Scientist: The target is a rhodanese domain-containing protein from Coprobacillaceae, and the binder is an antibody Fv.

Target: MLFGKKDIIKSKEINEAYKEFEEDTSIILLCVDEQVTFDECHPVGAQCFPLRIIEDEAKKMLDKDLKYYVYALRKGTSYTAAKKLVKLGYDAYDLGSSIPFRGPEEGFHKKNRKKRKK

Starting binder: VH: EVQLVESGGGLVQPGGSLRLSCAASGFTFSSYAMNWVRQAPGKGLEWVGEIRPKKYGYTTHYAESVKGRFTISRDDSKNSLYLQMNSLKTEDTAVYYCARSRPSIGLKGHAFVIIDPWGQGTTVTVSS VL: DIVMTQTPLSLSVTPGQPASISCKSSQSLLLSTGSNLLNWVLQKPGQSPQRLIYEASNRSSGVPDRFSGSGSGTDFTLKISRVEAEDVGVYYCMQYLSPPTFGQGTKLEIK

In silico complex, binder last:
Amino acid sequence: MLFGKKDIIKSKEINEAYKEFEEDTSIILLCVDEQVTFDECHPVGAQCFPLRIIEDEAKKMLDKDLKYYVYALRKGTSYTAAKKLVKLGYDAYDLGSSIPFRGPEEGFHKKNRKKRKK
Amino acid sequence: EVQLVESGGGLVQPGGSLRLSCAASGFTFSSYAMNWVRQAPGKGLEWVGEIRPKKYGYTTHYAESVKGRFTISRDDSKNSLYLQMNSLKTEDTAVYYCARSRPSIGLKGHAFVIIDPWGQGTTVTVSS
Amino acid sequence: DIVMTQTPLSLSVTPGQPASISCKSSQSLLLSTGSNLLNWVLQKPGQSPQRLIYEASNRSSGVPDRFSGSGSGTDFTLKISRVEAEDVGVYYCMQYLSPPTFGQGTKLEIK
């Protein structure tokens, strides 16, 4: 029980993952923040499935034949969610934080993020 | 660009048959569920049915108003969706649109959600 | 089938004035995730339908800020804060919890 657990959780950079998501309908872009955070701003096509409900609701709502690209505002949240999904038998990838996302966005306050240019 | 183009509409008598086509381009057709939605003159939108992609066994579902009379099929090698309409009734008179849908998280049986764009429509007139 | 009921079925609005459209579903559209499986669709004259709002409150890309959606469960509202001439058309609510069904539509006209 000493190490190697981080090597089990697959990861992808969110912008590269988004391009794959756009081309493959078998990929679900899964936001694991709470609905209120999701509604504020999210990548176009993302779907909300909060970390809080994964253990109780995944079997009812998630198809095991799909691939799950998991993100959150905080990368710790994303990692924890991806790990739980993998333990439940889902094909899941940790995309980490949504902060570096540069693709198209939707939601209540999408224009507030456009003010943060670098 | 995603394009969906319906064709095959026309004038047909009650009890007759007609086959509609929808030609798709600009996306991986075989990955999407496909839908027919119709609109009678001066009326609202009515979902007609769907056909799911090969991954879901090409399963079809129909609105109750058309069950047993309409058959949805697809040919993934031709990027084409079809609607075979038999035993046509005057209430089947409508503009017929095709639209694609993709998997969404949901309840048992997996929800599919229709996404833009829709086709431009083809007109079917069922009249004596 | 889930029945979707819209009110009013017709609106005539002076430019610059607000408009509000109600949609009620025969059963709850709310998932345990907090999402509502309800879209608002606009069909402009002579055009194909296009999505305005998804999941009850999220504006689709390119939809102006004057459109807002609200509600949860069985009761939903689309609001236009200041109607413009380009907003004319028929507005439909649509559910996708089960086989898709649409409201009857609300025709918006400019006075």

What is the site like?

Colleague: It combines a hydrophobic patch, including L30, F49, M61 and L62, with polar loops carrying T25, D63, D65 and E106. Numbering runs sequentially along each chain. All structures and binding outcomes here are computed, not measured in a laboratory. Each mutant is compared with the parent, the best design so far.

Scientist: Take P to Y at heavy position 103 and S to T at 104, in CDR-H3. The proline grazes target T25, I28, Q47 and L66, and the serine hydrogen-bonds to Q47.

Colleague: Predicted binding is much weaker. The tyrosine only brushes T25, while the threonine trades the Q47 bond for contact with I28. The large ring may fit poorly here.

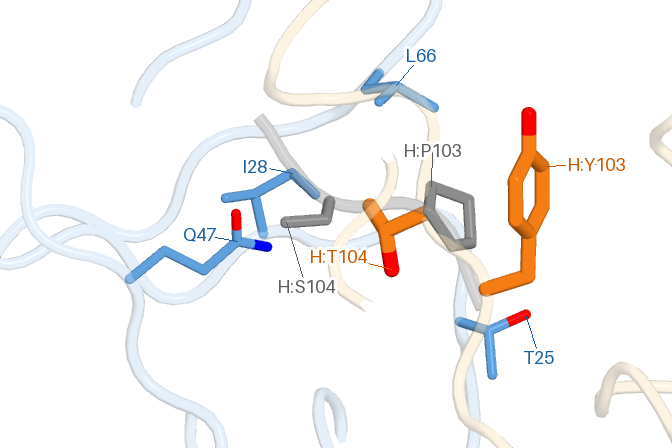
Heavy P to Y at 103 and S to T at 104, old side chains gray and new orange, with target T25, I28, Q47 and L66 blue. Throughout, dashed lines are the polar contacts of just the one model drawn; the text follows the consensus of the predictions, so the two can differ.

Scientist: What about S to N at heavy position 31 and L to G at 107? The CDR-H1 serine rests against target T25 and bonds to it through its backbone; the leucine skims target K60.

Colleague: The pair is predicted to be harmful. The asparagine hardly reaches T25, and the glycine has no lasting contact. Loosening the hold on T25 may contribute.

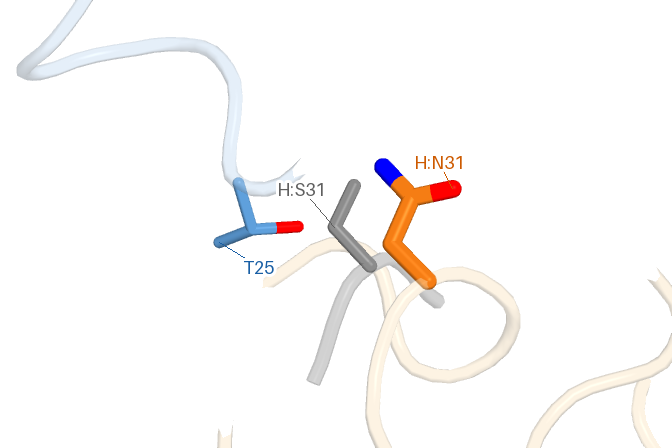
Heavy S to N at 31, with target T25.

Scientist: Suppose that same heavy change comes with N to D at light position 58, a CDR-L2 residue lightly touching target D39, H42 and G107.

Colleague: That is predicted to destabilize the complex greatly. The aspartate hydrogen-bonds to H42, but light Y54 no longer lies against that histidine, and the T25 bond goes again. Negative charge near D39 is plausibly unfavorable.

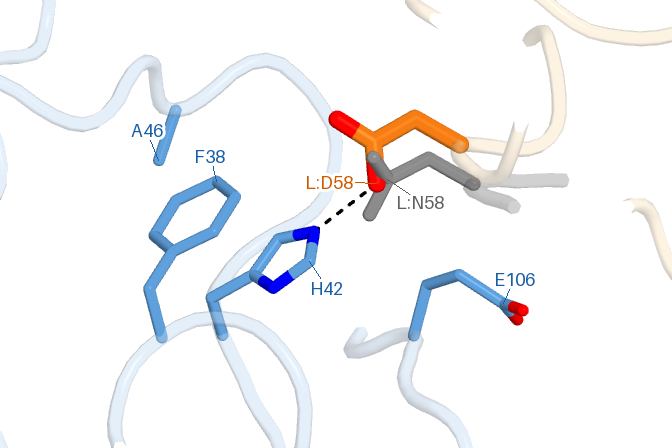
Light N to D at 58, with target F38, H42 and E106, the parent overlaid on the new pose.

Scientist: And P to Y at heavy position 103, beside target T25 and L66, with S to A at light position 60, which grazes target E106?

Colleague: Predicted binding is far weaker. The binder cannot be placed reliably, so contacts offer no explanation.

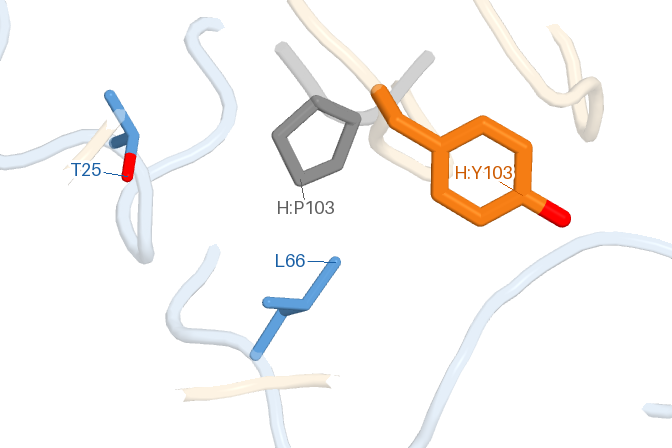
Heavy P to Y at 103, overlaid on the parent's pose, with target T25 and L66.

Scientist: How about S to L at heavy position 31, against target T25, and S to Y at light position 60, near target E106?

Colleague: Together they are predicted to be harmful. The leucine keeps the backbone bond to T25 but loses the close fit, and the tyrosine gains nothing. Heavy H110 also releases target D63. Position 31 may suit a small residue.

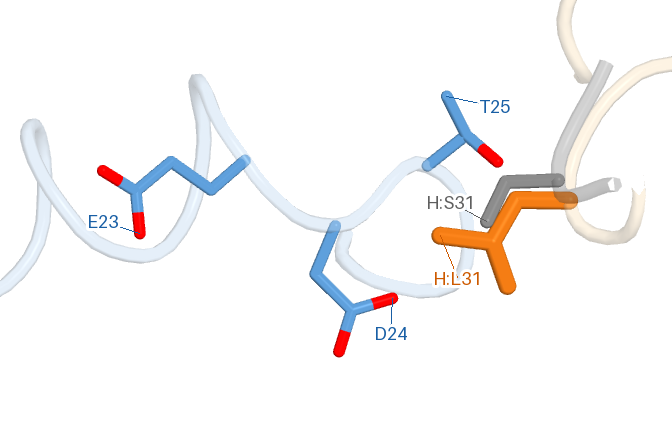
Heavy S to L at 31, with target E23, D24 and T25.

Scientist: Consider S to T at light position 32 and Y to R at 54. The CDR-L1 serine hydrogen-bonds to target E57; the framework tyrosine lies against target H42 and E106, bonding to both.

Colleague: This mutant has weaker predicted binding. The arginine makes a salt bridge with E106 and bonds to target A46's backbone, but the H42 and E57 bonds disappear. Those losses may outweigh the new charge pair.

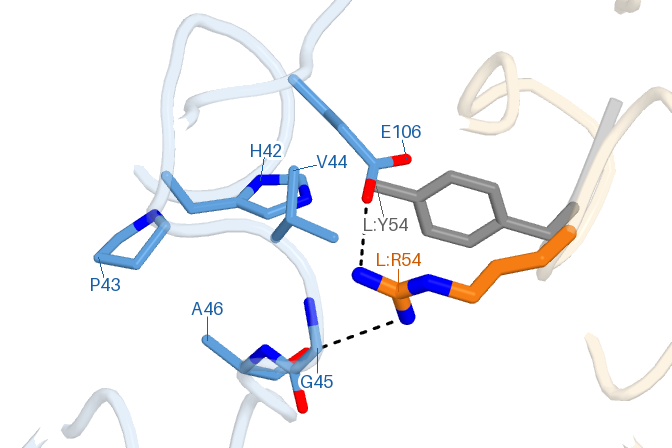
Light Y to R at 54, with target H42, A46 and E106.

Scientist: What of R to T at heavy position 102 and T to Q at light position 33? The arginine contacts target F21, T25 and the I27 backbone; the threonine nestles among target F49, P50, I53 and M61.

Colleague: They are predicted to be very harmful. No dependable pose emerges, so the cause is uncertain, though a longer, polar glutamine may suit that hydrophobic patch poorly.

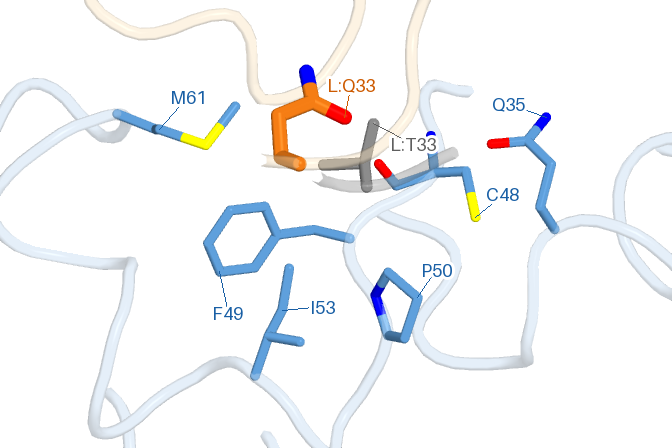
Light T to Q at 33, overlaid on the parent's pose, with target F49, P50, I53 and M61.

Scientist: Take L to E at heavy position 107, skimming target K60, and Y to K at light position 54, against target H42 and E106.

Colleague: These are predicted to be harmless but no improvement, so the parent stays. The glutamate still only skims K60. The lysine forms a salt bridge with E106 and, unlike arginine, keeps H42, which may explain the tolerance.

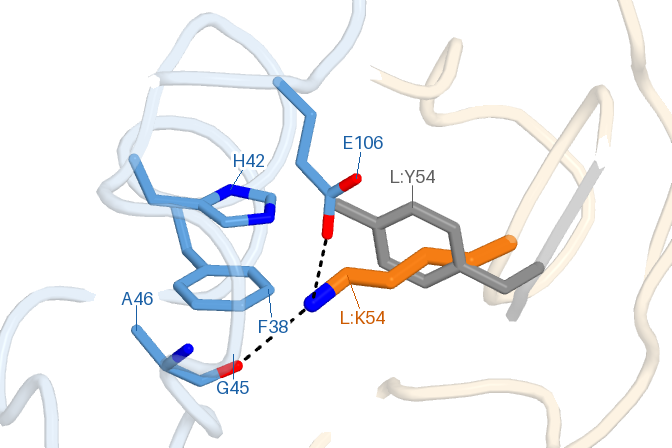
Light Y to K at 54, with target H42, A46 and E106.

Scientist: And H to R at heavy position 110 with S to N at light position 35? The originals hydrogen-bond to target D63 and Q35, respectively.

Colleague: The pair is predicted to destabilize the complex. Neither replacement keeps a stable contact, and heavy Y56 loses its D63 bond. Apparently a positive charge near an acid is not enough without suitable geometry.

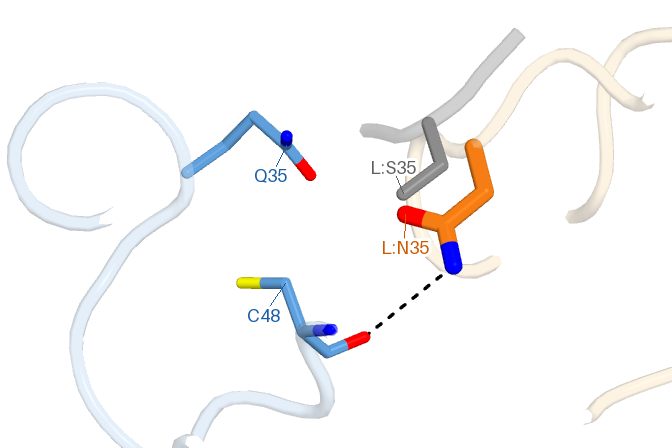
Light S to N at 35, with target Q35 and C48.

Scientist: In CDR-H2, what about R to N at heavy position 52 and Y to R at 56? The old arginine has no regular partner on the target; the tyrosine hydrogen-bonds to target D63.

Colleague: Predicted binding is stronger, and this becomes the parent. Heavy R56 forms salt bridges with target D63 and D65 and leans on L66, while heavy N52 stays unengaged. Heavy K55 moves from target D65 to a salt bridge with D24. A long, positive side chain reaching both acids probably helps, though the changes are not separated.

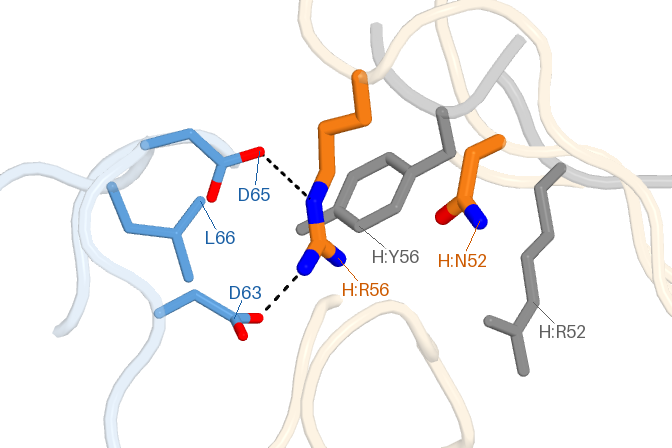
Heavy Y to R at 56 and R to N at 52, with target D63, D65 and L66.

Scientist: Next is G to N at heavy position 109, whose backbone bonds to target D63, with S to Y at light position 60, near target E106.

Colleague: Binding is predicted to be weaker. That backbone bond goes, as does heavy R56's bridge to target D65, and the tyrosine again adds nothing. Glycine may permit a loop shape that asparagine disturbs.

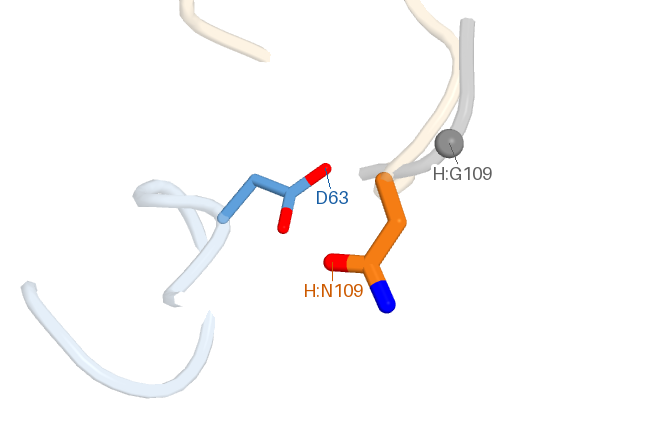
Heavy G to N at 109, with target D63.

Scientist: What about R back to Y at heavy position 56, with P to L at 103? The arginine bridges target D63 and D65; the proline now rests on target T25 and L66.

Colleague: Those are predicted to be strongly harmful. The tyrosine retains only L66, and the leucine makes just glancing contacts. Lost salt bridges and a looser fit could both contribute.

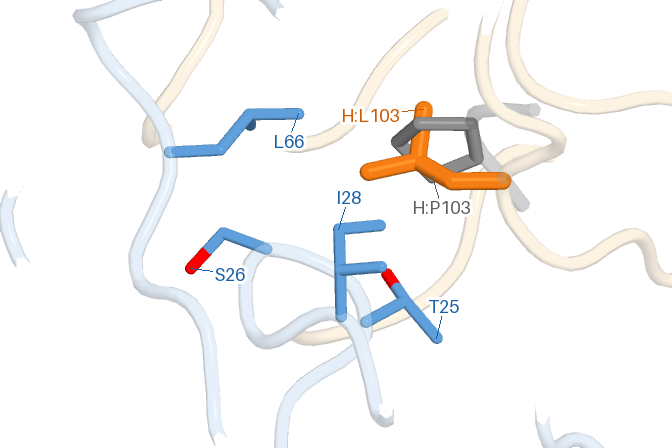
Heavy P to L at 103, with target T25, S26, I28 and L66.

Scientist: Consider Y to I at heavy position 32, against target T25, and S to T at 104, now only brushing target Q47.

Colleague: They are predicted to stabilize the complex, and both carry forward. The isoleucine contacts target E23 as well as T25, while the threonine still brushes Q47. Heavy T28 and S31 gain backbone bonds to E23 and T25, although heavy R102 loses its bond to target I27. A smaller side chain may let CDR-H1 settle closer.

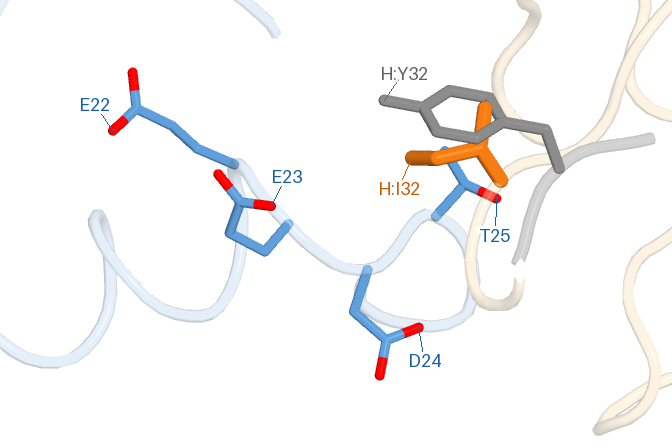
Heavy Y to I at 32, with target E22 through T25.

Scientist: On this parent, how do P to Y at heavy position 103 and N to D at light position 58 fare? The proline fits against target T25, I28 and L66; the asparagine touches target G107 and bonds to D39 and the F108 backbone.

Colleague: Predicted binding is weaker. The tyrosine exchanges I28 for target S26, and the aspartate disengages, plausibly repelled by D39. Heavy K108 also slips away from target K60 and M61.

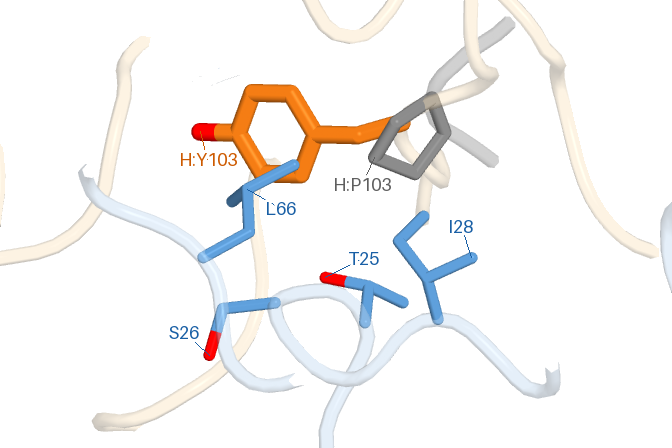
Heavy P to Y at 103, with target T25, S26, I28 and L66.

Scientist: And I to V at heavy position 32, touching target E23 and T25, with S to R at light position 57, grazing target F108?

Colleague: The pair is predicted to be helpful, giving a new parent. The valine keeps only T25, while the arginine lies against target D39 and F108, and light R59 gains a backbone bond to target G107. Arginine's reach and charge may suit that acidic and aromatic surface, but neither change is isolated.

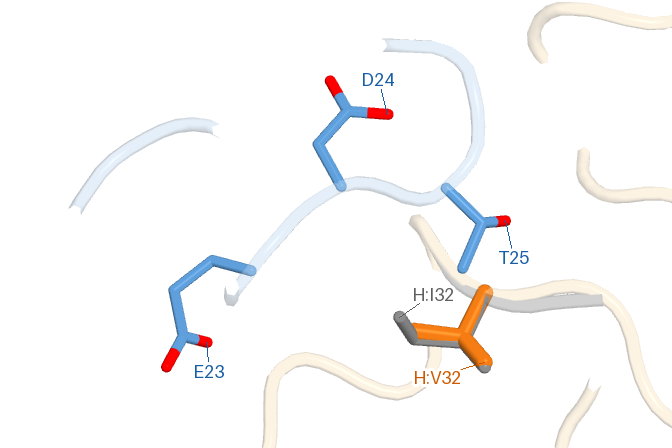
Heavy I to V at 32, with target E23, D24 and T25.

Scientist: Take K to H at heavy position 108 and E to W at light position 55. The lysine runs along target K60 through D63 and bonds to the K59 backbone; the glutamate sits near target D39, also negative.

Colleague: This is predicted to destabilize the complex severely. The tryptophan reaches target F38, Q47 and C48, but the histidine makes only a backbone bond to K60, and CDR-H1 loses bonds to target E23 and T25. Losing lysine's reach, or making room for tryptophan, may cost more than relieving the repulsion gains.

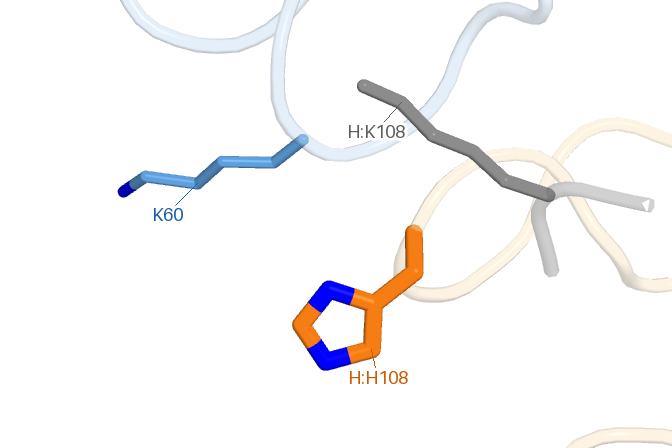
Heavy K to H at 108, with target K60, the parent overlaid on the new pose.

Scientist: Which design is best overall?

Colleague: The one carrying heavy V32, N52, R56 and T104 with light R57. Its predicted binding is much stronger than the starting binder's, and its interface is modelled with confidence.

Final binder: VH: EVQLVESGGGLVQPGGSLRLSCAASGFTFSSVAMNWVRQAPGKGLEWVGEINPKKRGYTTHYAESVKGRFTISRDDSKNSLYLQMNSLKTEDTAVYYCARSRPTIGLKGHAFVIIDPWGQGTTVTVSS VL: DIVMTQTPLSLSVTPGQPASISCKSSQSLLLSTGSNLLNWVLQKPGQSPQRLIYEARNRSSGVPDRFSGSGSGTDFTLKISRVEAEDVGVYYCMQYLSPPTFGQGTKLEIK

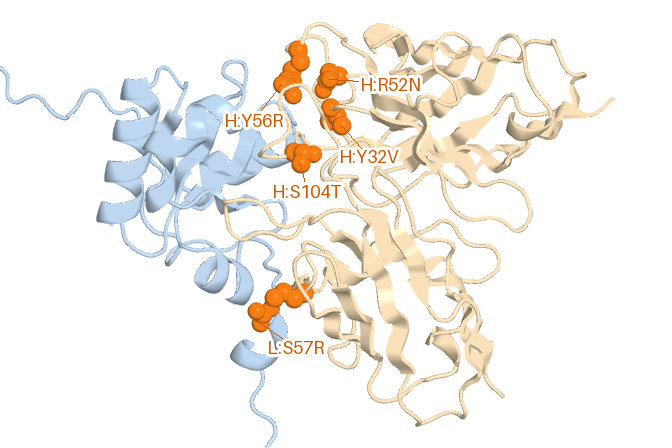
The final complex, target pale blue and binder pale orange, with side chains that differ from the start as orange spheres.

Scientist: So what does this target want from a binder?

Colleague: The predictions favor long, positive side chains placed to meet its acids: heavy K55 at target D24, heavy R56 at D63 and D65, light R57 near D39 and light R51 at E106. Heavy K108 stretches along target K59 through D63. Aliphatic or compact residues, heavy I105 and light L31 and T33, cover the hydrophobic patch.

Around target T25, they favor modest side chains at heavy 31, 32 and 103, alongside heavy R102. They also favor keeping the hydrogen bonds from heavy G109 to target D63, light S35 to Q35, light Y54 to H42 and light N58 to D39.

They disfavor bulk at heavy 31 or 103, an acid at light 58, and new contacts bought by giving up established ones. Because every mutant pairs two changes, these single-position preferences remain inferences.